How does a small antibody domain get a grip on a surface that mixes negative charge with greasy side chains and exposed backbone? This site on the Bkd operon transcriptional regulator of Pseudomonas aeruginosa has all three: a helix where acidic and nonpolar residues sit side by side, and a nearby loop.

The target sequence: MAELDRIDLKILRALADDGRLSWRDLAQKVGLSLTPTLRRVRRLEEEHYIQGYFARLDEERLSGAMSVFVSVSLEKQTGDYLARFEERIVDAPQVMSCFQMTGDADYMLRVVVKDLAAYQAFLTNTLTCIPGVAGIKSAFALKSVMLRSAPPL

The starting nanobody (VHH): QWQLVESGGGLVQAGGSLRLSCTASGFISRLLRMGWYRQTAGNEREWVAFIYSNGSTLYADSVKGRFTISRDNAKNTVYLQMNSLKPEDTAVYYCAALAAGSPRRSWGQGTPVTVSS

Every structure here is predicted, and every effect reflects how a model rates the interface, with nothing measured. Residues are numbered sequentially along each chain, without an antibody numbering scheme.

At the start, the binder's CDR1 lies against the target's loop, while Arg33, CDR2, CDR3 and the framework meet the acidic helix. Each step edits the best design so far.

What happens with histidine in place of Tyr52 and phenylalanine in place of Leu58, both in CDR2? The modelled interaction gets much weaker. Tyr52 had hydrogen-bonded to the target's Glu86, and Leu58 had rested on its Leu82 and Ala83. The model cannot place the edited binder reliably, so neither edit can be singled out.

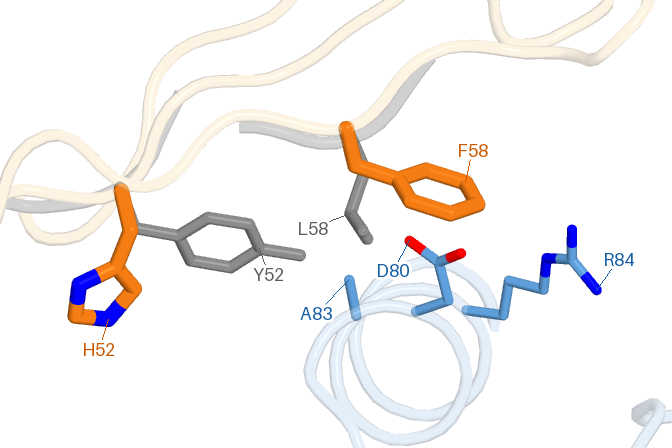
Histidine in place of Tyr52 and phenylalanine in place of Leu58, with the old binder overlaid on the new pose: old side chains gray, new ones orange, and target Asp80, Ala83 and Arg84 blue. These views use one predicted model apiece and draw its polar contacts as dashes; the text follows the consensus of the predictions, so the two can differ.

How does CDR1 fare with glutamate in place of Phe27 and serine in place of Ile28? It comes out behind in the prediction. The phenylalanine had covered the target's Glu45, Ile50, Gln51 and Gly52, whereas glutamate only grazes its His48. Ser28 meets target Glu45 and makes a backbone hydrogen bond to His48, apparently too little compensation.

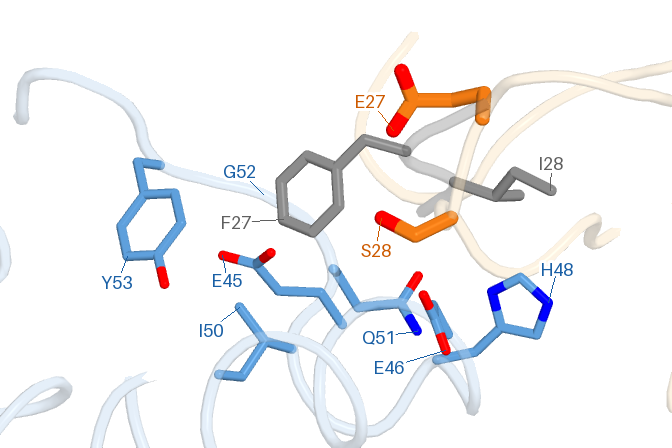
Glutamate in place of Phe27 and serine in place of Ile28, near target Glu45, His48 and Gln51.

What about proline in place of Ser29 in CDR1, with aspartate in place of Leu98 in CDR3? The pair is computed to be unfavorable. Proline gives up serine's hydrogen bond to the backbone of target Gln51. Aspartate still touches target Val90, but the binder's Arg105 loses its salt bridge to target Asp91, perhaps disturbed by the added negative charge.

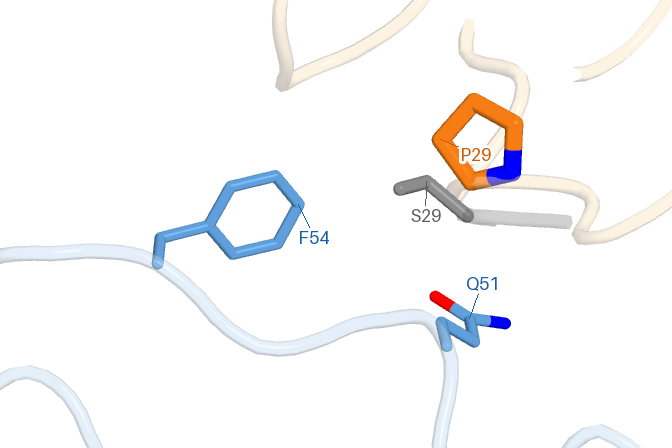
Proline in place of Ser29, with target Gln51 and Phe54.

What follows from leucine in place of Ile28 and, in CDR2, lysine in place of Phe50? The design is far less likely to bind, by the model. Lysine forms salt bridges with target Glu86 and Glu87, yet the binder's Arg30, Trp47 and Leu58 lose contacts with target Gln51, Gly79 and Leu82, respectively. Matching charges may not repay the cost of stripping water from a lysine and unsettling the interface.

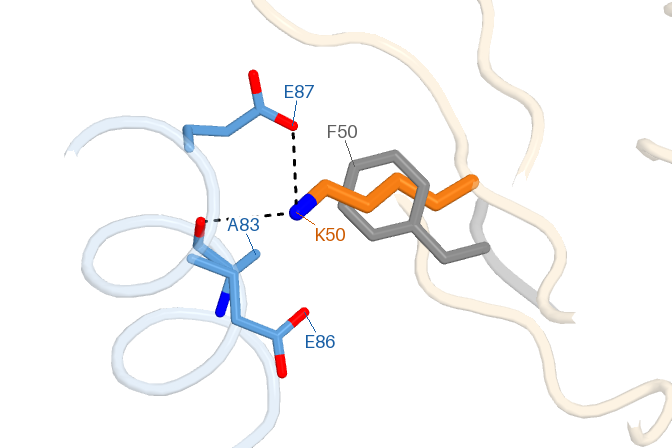
Lysine in place of Phe50, with target Ala83, Glu86 and Glu87.

And if leucine in place of Ile28 comes with tyrosine in place of Ser29? This is expected to reduce affinity. Tyrosine leans on target Gln51 without serine's hydrogen bond, leucine only skims the loop, and the binder's Phe27 loses much of its packing.

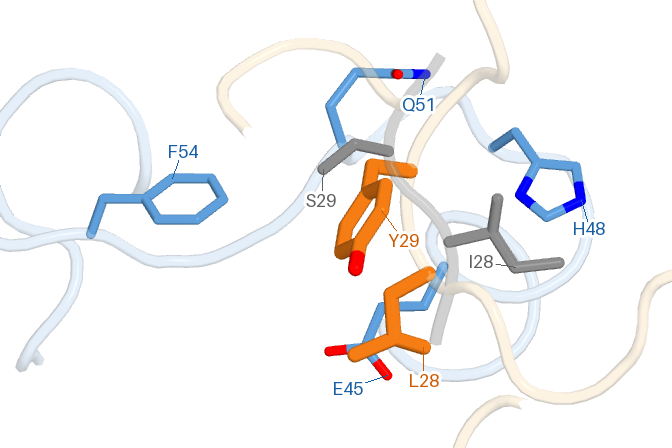
Leucine in place of Ile28 and tyrosine in place of Ser29, with target Glu45, His48, Gln51 and Phe54.

Does alanine in place of Arg30 in CDR1, with tyrosine in place of Leu58, change anything? The prediction stays about level. Alanine keeps a backbone hydrogen bond to target Gln51, and tyrosine adds a hydrogen bond to target Glu86. Reduced packing by the binder's Phe27 may offset that gain.

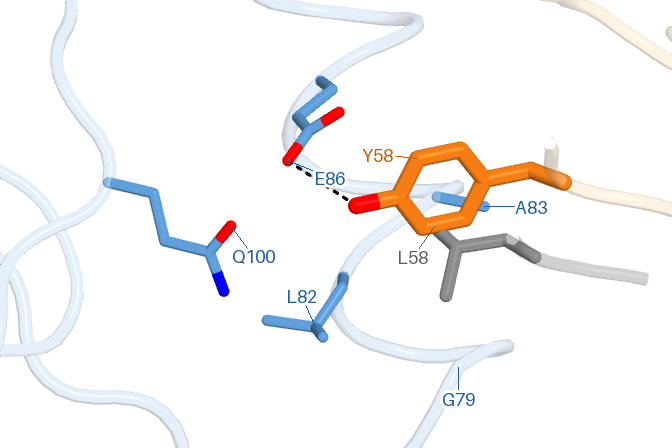
Tyrosine in place of Leu58, near target Leu82, Ala83 and Glu86.

What does tyrosine in place of Ser102 do in CDR3? The modelled interaction is essentially unchanged, and the edit is not kept. The ring reaches target Phe54, where serine had no lasting contact, but the binder's Phe27 slips off target Glu45, Gln51 and Gly52.

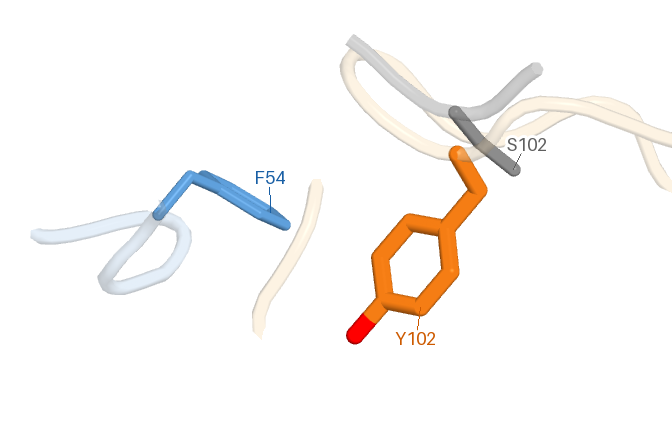
Tyrosine in place of Ser102, with target Phe54.

How about valine in place of Ile28, plus leucine in place of Ser53 in CDR2? This step is computed to be neutral. The shorter valine only brushes target His48, which isoleucine had packed against, and binder position 53 makes no lasting contact either way.

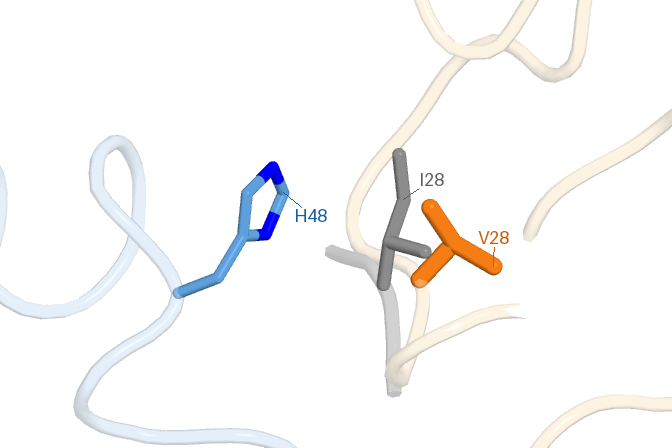
Valine in place of Ile28, with target His48.

What does valine in place of Ile28 do alone? Again the prediction hardly moves. Contact with target His48 thins as before, suggesting that this packing contributes little.

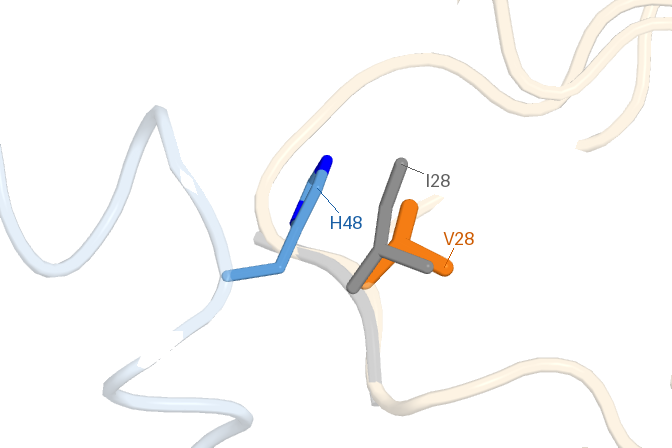
Valine in place of Ile28 as a single edit, beside target His48.

What is the effect of serine in place of Arg30? The modelled interaction gets weaker. The backbone hydrogen bond to target Gln51 survives, while the binder's Phe27 loses packing. The same loss accompanies neutral steps, including the one with alanine here, so the contacts do not fully explain this result.

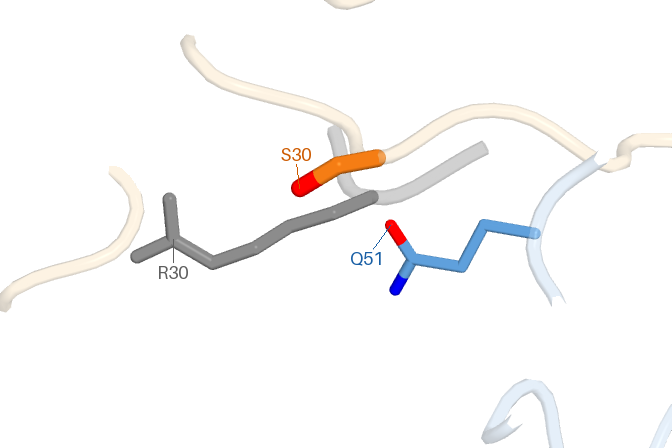
Serine in place of Arg30, with target Gln51.

Does serine in place of Ala99 matter in CDR3? Predicted binding is about the same. Neither side chain holds on to the target, although contacts with its His48 and Ala83 lapse elsewhere.

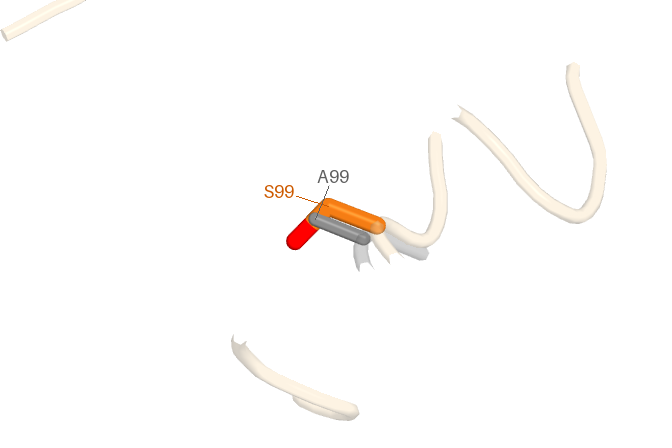
Serine in place of Ala99, with no target residue close enough to draw.

How does histidine in place of Phe50 compare? It is computed to be unfavorable. Packing against target Glu87 gives way to a hydrogen bond. Together with the lysine variant, this suggests that the position suits a nonpolar ring, even beside an acid.

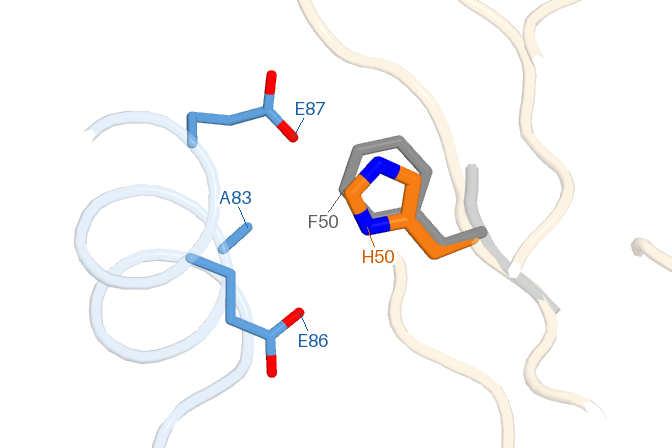
Histidine in place of Phe50, with target Ala83, Glu86 and Glu87.

What if CDR1 has asparagine in place of both Ser29 and Arg33? It comes out far behind in the prediction, with no trustworthy bound arrangement. Removing the charge that paired with target Glu86 and Glu87 is a plausible cause, though serine's hydrogen bond to target Gln51 may matter too.

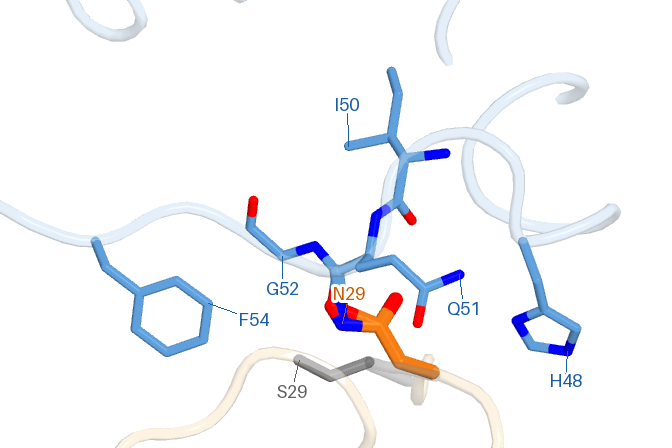
Asparagine in place of Ser29, near target His48, Gln51 and Phe54.

What comes of valine in place of Ile28 with glutamate in place of Ala100 in CDR3? The pair is expected to enhance affinity, and it replaces the starting sequence as the best design so far. Valine alone is neutral, which points to glutamate or the combination. Alanine had just grazed target Gln51 and glutamate has no stable partner, so the contacts leave the gain unexplained.

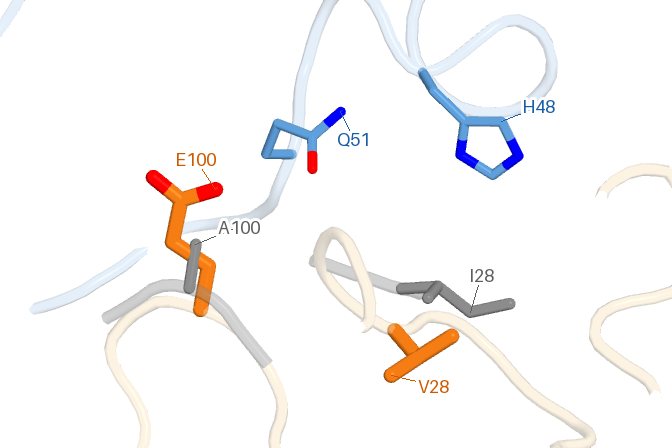
Valine in place of Ile28 and glutamate in place of Ala100, with target His48 and Gln51.

From there, what does tyrosine in place of Val28 do? The prediction is roughly a tie, so valine stays. Tyrosine packs against and hydrogen-bonds to target His48. Possibly cancelling this, the binder's Arg30 loses its bond to target Gln51, and its Asp61 approaches the like-charged target Asp80.

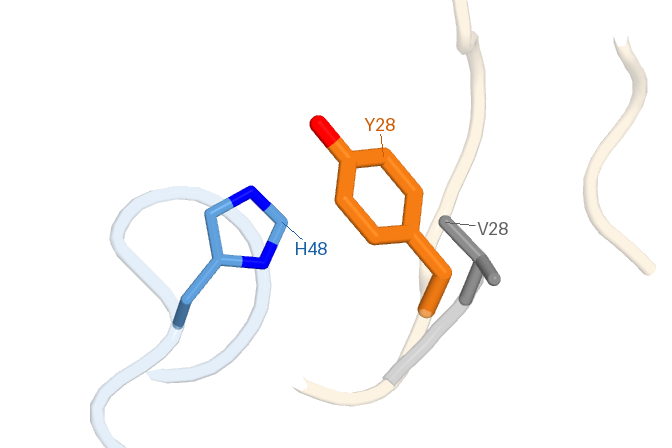
Tyrosine in place of Val28, with target His48.

How does tyrosine in place of Ser102 fare in this background? The modelled interaction gets slightly stronger, and the edit is carried forward. The ring again meets target Phe54, but now the binder's Phe27 keeps its contacts, which may explain the different outcome.

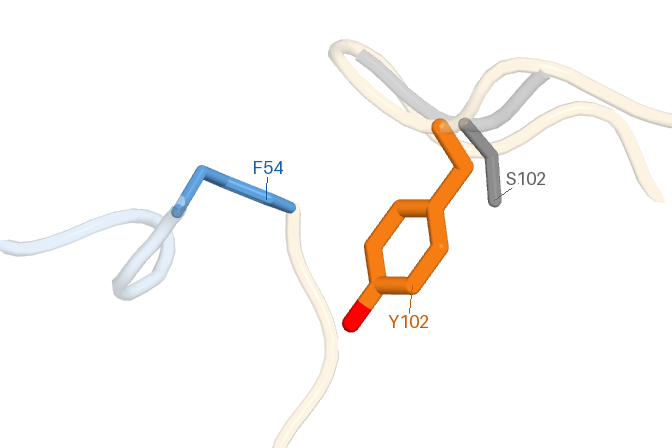
Tyrosine in place of Ser102, beside target Phe54.

What about threonine in place of Leu98? The design is more likely to bind, by the model, and the edit is kept. Threonine has only a glancing contact with target Val90, where leucine had packed, and the binder's Leu58 leaves target Ala83. These losses do not explain the gain. A small, uncharged residue may simply fit better, given that the earlier aspartate belongs to an unfavorable pair.

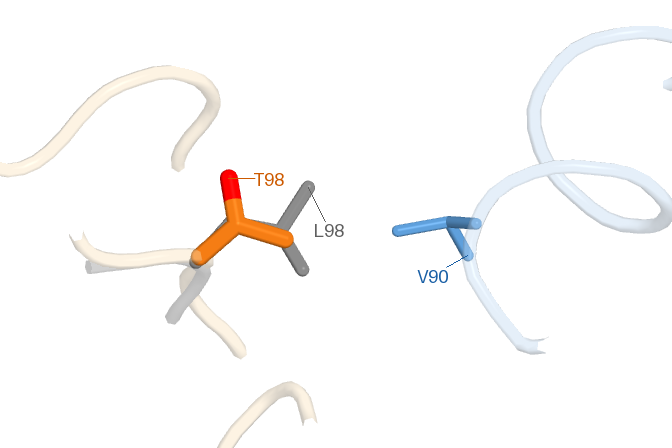
Threonine in place of Leu98, with target Val90.

The best design overall carries Val28, Thr98, Glu100 and Tyr102, and comes out far ahead of the start in the prediction, with a confidently modelled interface: QWQLVESGGGLVQAGGSLRLSCTASGFVSRLLRMGWYRQTAGNEREWVAFIYSNGSTLYADSVKGRFTISRDNAKNTVYLQMNSLKPEDTAVYYCAATAEGYPRRSWGQGTPVTVSS

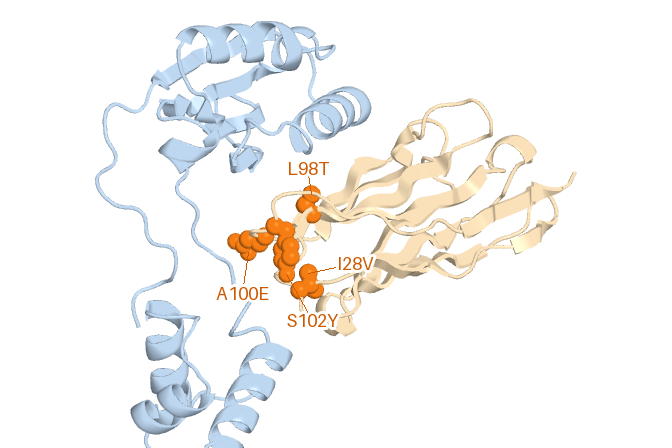
The final complex, with the target pale blue, the binder pale orange and the side chains that differ from the start as orange spheres.

Along the target's helix, the predictions favor arginines at binder positions 33 and 105, which between them pair with target Glu86, Glu87 and Asp91. Around them, the binder's Tyr37 and Tyr52 supply hydrogen bonds, while Trp47, Phe50 and Leu58 supply nonpolar packing. Along the target's loop, they favor an aromatic ring at binder position 27, hydrogen bonds from Ser29 and the Arg30 backbone to target Gln51, and, modestly and depending on context, a tyrosine at 102 against target Phe54.

Binder position 28 tolerates several side chains, and the model prefers threonine at 98 and, alongside Val28, glutamate at 100, for reasons the contacts do not show. The predictions argue against polar or charged replacements for the binder's Phe27 and Phe50, against serine at 30, and against giving up Ser29, Arg33 or Tyr52, though much of that evidence comes from paired edits. On this surface, an added hydrogen bond or salt bridge brings no predicted gain when existing contacts are lost along with it.